# Minibinder mutants against a bacterial HTH cro/C1-type domain

The binder covers a patch of helices and adjoining loops on a bacterial HTH cro/C1-type domain-containing protein. Nonpolar side chains lie there alongside polar and charged groups and accessible backbone.

Target sequence: MQKRPVQPGRPAGSTTFDAELAQAFGAAVRALRMERGIAQESLANLAGIERSHMGKVERGEHMPTLAIIFKIAGALDCSTAALLAATESQLASSRA

Starting minibinder, 79 residues: SELGRYEARHRRIKRLAAKHGFAHRFSNQFEGFEKKAREVARLQREGRDPKKQRRLLRQLRTMLRIMRMMLLKHIAAAQ

At the start, binder helices 2 and 3 both rest against target Leu46. Helix 2 also hydrogen-bonds to the target backbone at Ala47 and Gly74, while helix 3 reaches target Ile38, Glu41, Asn45 and Asp77.

All structures here are computed models, and all outcomes are predicted from them rather than measured. Each mutant is compared with the parent sequence, meaning the best design up to that point.

## 1. Q29K

Q29K, in binder helix 2, is expected to hurt binding badly. Gln29 lies against target Leu46 and hydrogen-bonds to the backbone of Gly74. The lysine mutant cannot be placed reliably on the target, so there are no new contacts to explain the loss.

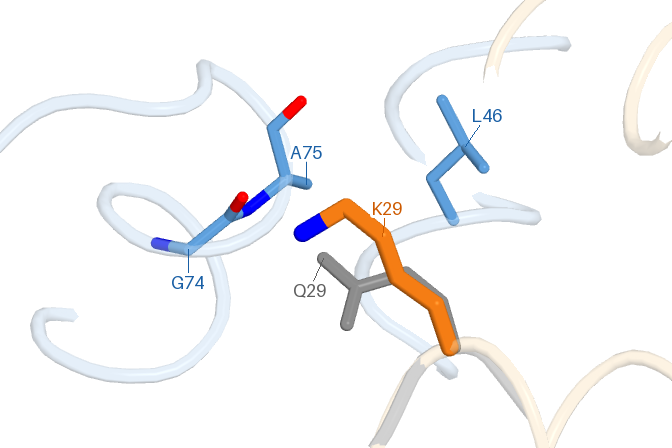
Q29K overlaid on the parent's pose near target Leu46, Gly74 and Ala75, with the old side chain gray, the new one orange and target residues blue. The close-ups each come from a single predicted structure, whose polar contacts are dashed; the discussion ignores those that don't recur across predictions.

## 2. Q29I

Isoleucine at the same position, Q29I, is expected to hurt. The binder adopts a different pose, in which Ile29 touches target Ile38 and its backbone hydrogen-bonds to Ser42. An isoleucine side chain cannot donate glutamine's hydrogen bond to target Gly74, which may be why the original arrangement gives way.

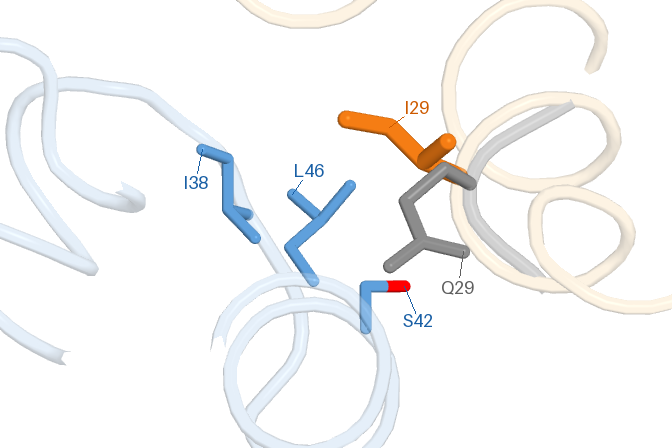
Q29I near target Ile38, Ser42 and Leu46, with the parent overlaid on the new pose.

## 3. N28I

N28I, also in helix 2, is expected to help. Asn28 hydrogen-bonds to the backbone of target Ala47, whereas Ile28 nestles against Ala47 and Lys71. Binder Gln29 also gains contact with target Ala75. A close nonpolar fit seems to be worth more here than the hydrogen bond it replaces. The mutant becomes the parent sequence.

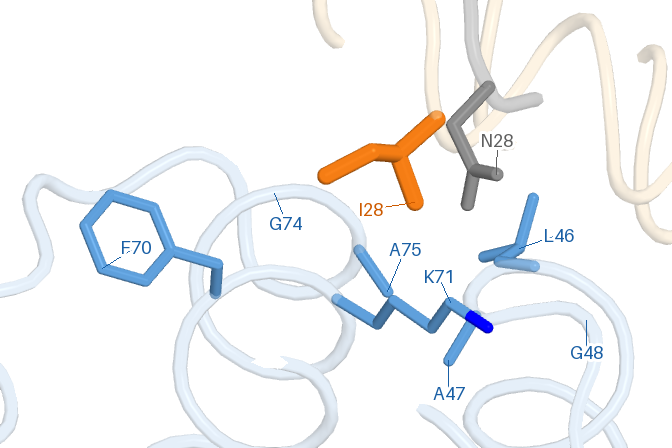
N28I among target residues including Ala47, Lys71 and Ala75.

## 4. L56F

In helix 3, L56F is expected to help. Neither leucine nor phenylalanine keeps a consistent contact with the target, and binder Lys36 stops resting against target Asn45, so the contacts do not explain the gain. An effect on the binder's own packing is possible. L56F joins N28I in the parent sequence.

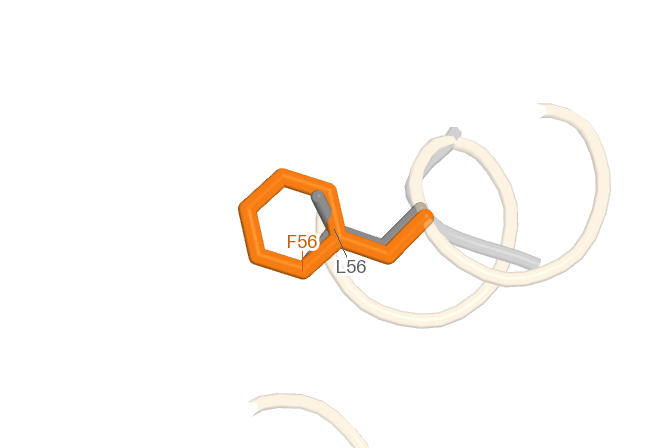
L56F, with no target residue near enough to draw.

## 5. Y6L

The helix 1 mutation Y6L is expected to make little difference, and it is not kept. Neither side chain engages the target steadily. Binder Met67 loses its contact with target Leu46, apparently at little cost.

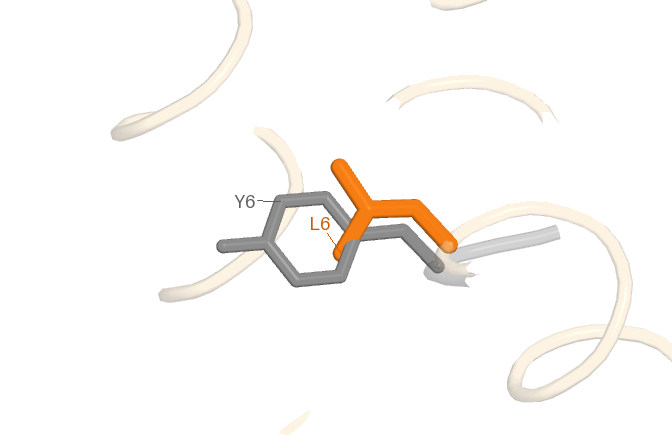
Y6L, with no target residue within drawing distance.

## 6. I28L

I28L is expected to hurt severely. Leu28 still meets target Lys71 but loses Ala47. Binder Lys35 also loses its hydrogen bond to the backbone of target Gly48, and binder Met67 parts from target Leu46. Leucine and isoleucine are equal in size and similarly nonpolar, so the position of the branch probably matters to the fit.

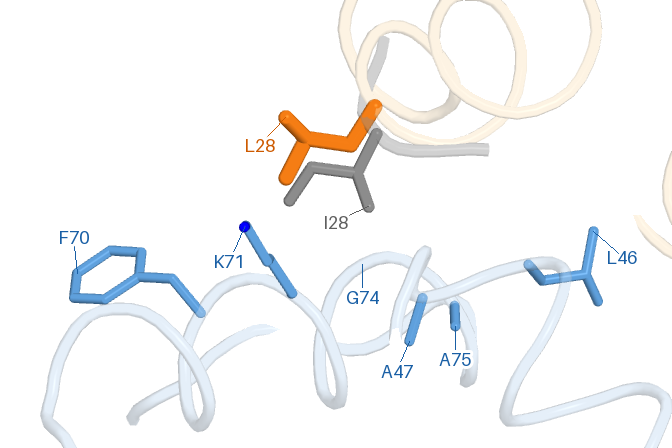
I28L among target residues including Leu46, Ala47 and Lys71.

## 7. Q59R

Q59R, in helix 3, is expected to hurt a great deal. In the parent sequence, Gln59 lies against target Glu41 and hydrogen-bonds to Glu41 and Asn45. Arg59 only grazes Asn45, and the bond from binder Lys35 to target Gly48 disappears. Arginine could in principle pair with Glu41, but no salt bridge appears, perhaps because the longer side chain fits poorly.

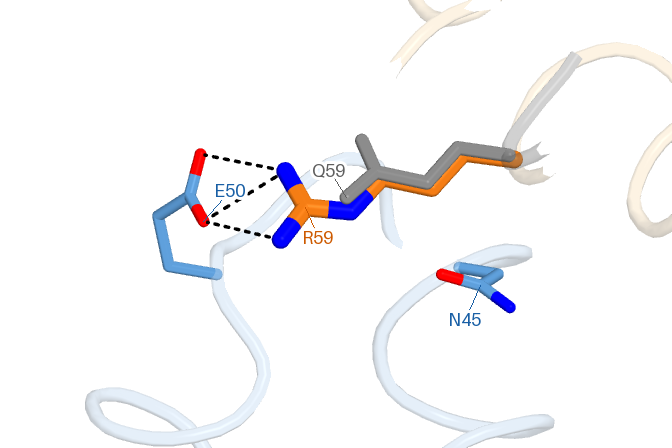
Q59R near target Asn45 and Glu50, with the parent overlaid on the new pose.

## 8. Q59T

A shorter polar side chain, Q59T, is expected to hurt heavily too. Thr59 touches target Asn45 but reproduces none of glutamine's hydrogen bonding, and binder Lys35 again lets go of target Gly48. Together with Q59R, this suggests that linking target Glu41 and Asn45 takes both glutamine's reach and its amide.

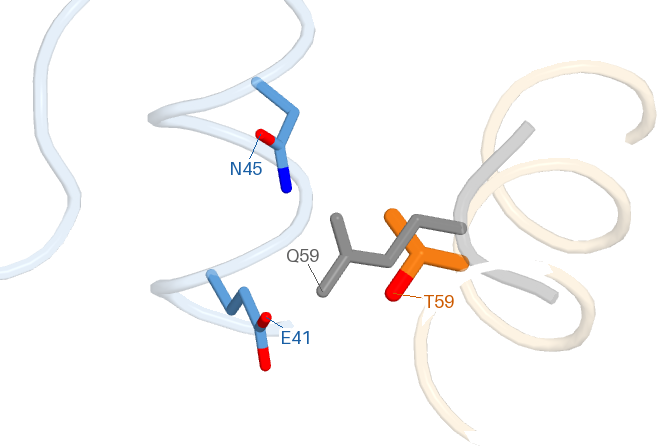
Q59T beside target Glu41 and Asn45.

## 9. Q29K

Q29K, now made alongside N28I and L56F, is expected to help. Like Gln29, Lys29 contacts target Leu46 and Ala75 and hydrogen-bonds to the Gly74 backbone. Its positive charge adds a salt bridge to target Asp77, the likely source of the gain.

The same mutation fares very poorly in mutant 1. Neighboring Ile28 may seat helix 2 so that lysine fits, but no mutant separates its role from that of Phe56. The parent sequence now carries all three mutations.

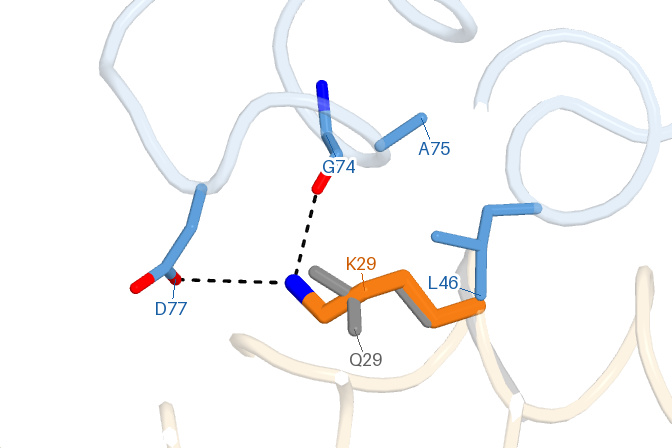
Q29K beside target Leu46, Gly74, Ala75 and Asp77.

## 10. R25K

R25K, in helix 2, is expected to leave binding about the same. Arg25 forms a salt bridge with target Asp77, while Lys25 makes no lasting target contact. That bridge appears dispensable, possibly because binder Lys29 also pairs with Asp77. Arg25 stays.

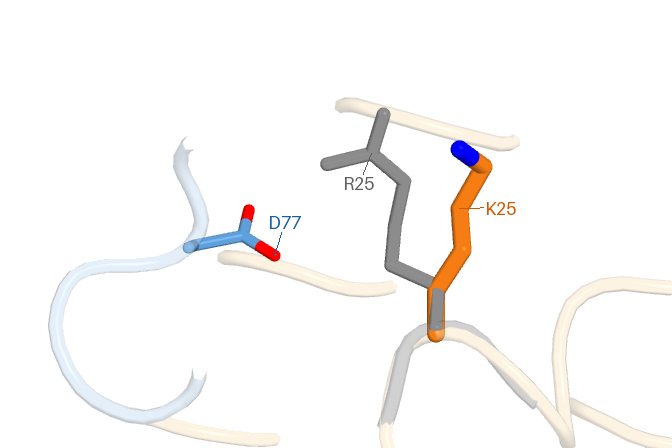
R25K near target Asp77.

## 11. I28N

Restoring the starting asparagine with I28N is expected to hurt. In the current parent sequence, Ile28 sits against target Lys71 and Gly74, whereas Asn28 merely brushes Leu46, Phe70 and Lys71. This agrees with mutant 3 and suggests that a small polar amide fills the site less well.

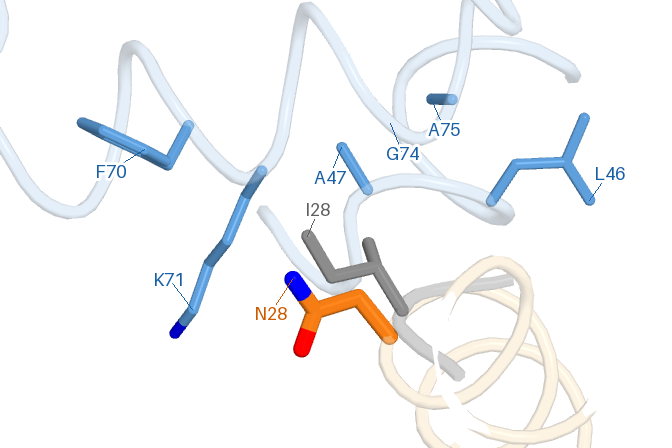
I28N among target residues including Leu46, Phe70, Lys71 and Gly74.

## 12. R25W

No real change is expected from R25W. Trp25 replaces arginine's salt bridge with a hydrogen bond to target Asp77 and spreads over Asp77, Cys78 and Ser79. Covering more surface at this edge of the site brings no predicted advantage, and the parent sequence is retained.

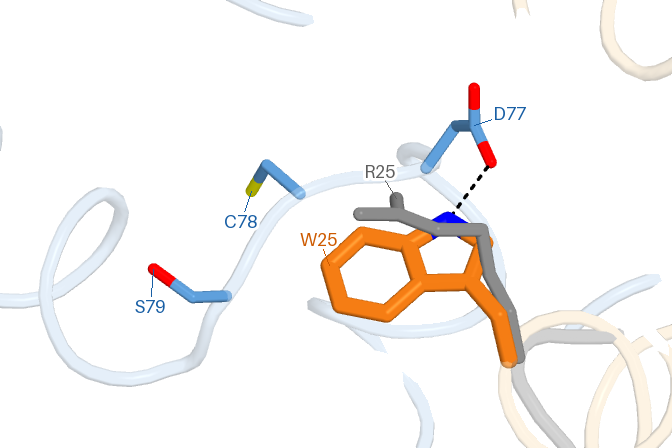
R25W beside target Asp77, Cys78 and Ser79.

## 13. I28E

I28E is expected to hurt sharply. Isoleucine's snug contact with target Lys71 and Gly74 gives way to glancing contact with Leu46 and Lys71. Glu28 forms no salt bridge with that lysine, so it probably brings an unpaired charge to a spot better suited to a nonpolar group.

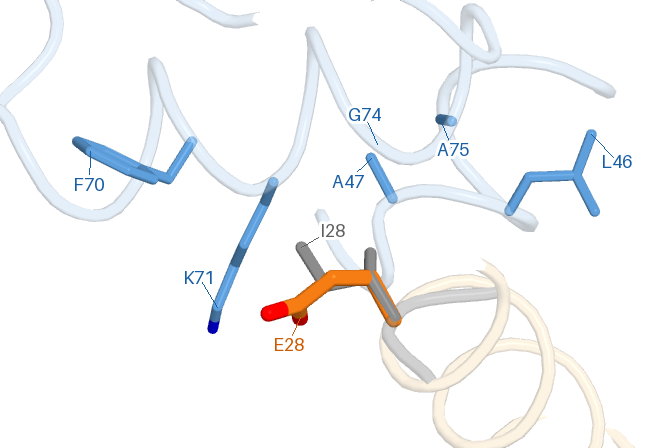
I28E among target residues including Leu46, Lys71 and Gly74.

## 14. K29Y

With K29Y, the mutation is expected to hurt greatly. Tyr29 keeps the contacts with target Leu46 and Ala75 and the hydrogen bond to the Gly74 backbone, and it also leans on Gly74. The salt bridge to target Asp77 is gone, as is binder Met67's contact with Leu46. The lost charge likely contributes, and the bulky ring may add to the cost, since uncharged glutamine trails lysine by less.

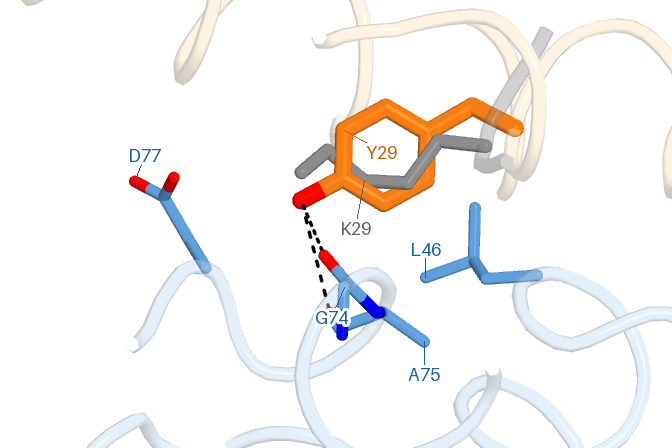
K29Y beside target Leu46, Gly74, Ala75 and Asp77.

## 15. M63Y

The helix 3 mutation M63Y is expected to hurt badly. Met63 lies across target Asn45 and Leu46, and the mutant yields no trustworthy bound arrangement. A rigid aromatic ring may not fit where flexible methionine does, though there are no contacts to confirm this.

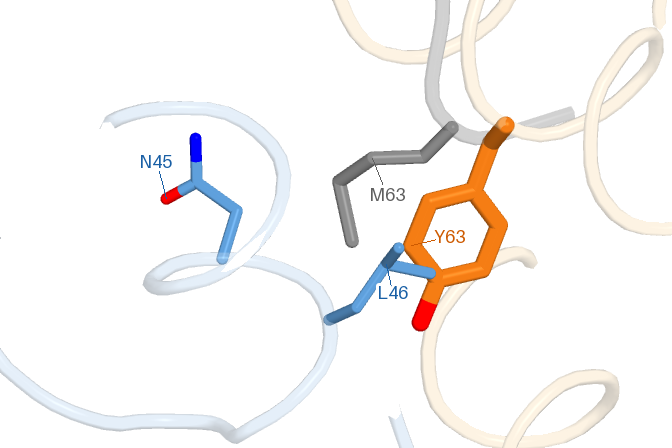
M63Y near target Asn45 and Leu46.

## 16. R25I

R25I is expected neither to help nor to hurt, and it is not kept. Ile25 gives up the salt bridge and scarcely reaches target Asp77. Charged, aromatic and aliphatic residues all fare alike here, which suggests that position 25 contributes little.

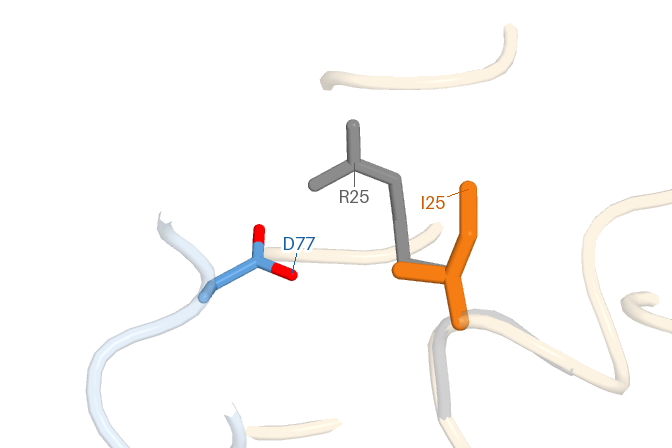
R25I near target Asp77.

## Final design

The best design overall is mutant 9, which carries N28I, Q29K and L56F. It is predicted to bind far better than the starting design, and its interface is modeled with confidence.

Final sequence: SELGRYEARHRRIKRLAAKHGFAHRFSIKFEGFEKKAREVARLQREGRDPKKQRRFLRQLRTMLRIMRMMLLKHIAAAQ

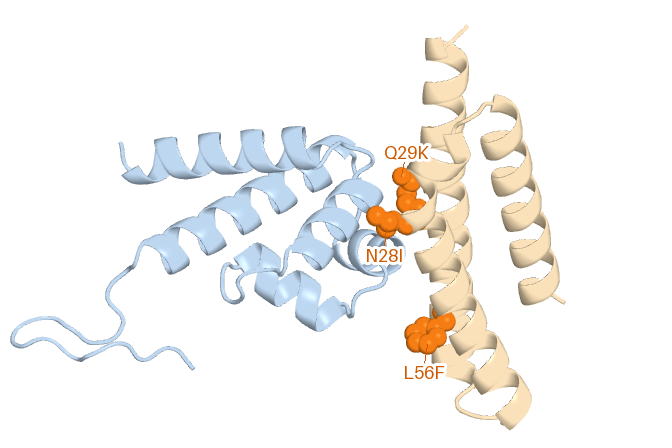
The whole final complex, with the target pale blue, the binder pale orange and the side chains that differ from the start as orange spheres.

## What this target wants from a binder

On binder helix 2, the predictions favor isoleucine at 28, fitted against target Lys71 and Gly74. With Ile28 and Phe56 present, they favor lysine at 29, which combines nonpolar contact at target Leu46 and Ala75 with a hydrogen bond to Gly74 and a salt bridge to Asp77.

On helix 3, they favor glutamine at 59 to hydrogen-bond with target Glu41 and Asn45, and flexible, nonpolar methionine at 63 over Asn45 and Leu46. Phenylalanine is preferred to leucine at 56, despite having no steady target contact. Binder Ile66 and Met67 also cover target Leu46, binder Met70 and His74 meet target Asp77, and binder Lys35 bonds to target Gly48, but no mutant tests alternatives at these positions.

Binder positions 6 and 25 tolerate the mutations tried, without benefit. The predictions argue against leucine, asparagine or glutamate at 28, isoleucine or tyrosine at 29, arginine or threonine at 59, and tyrosine at 63.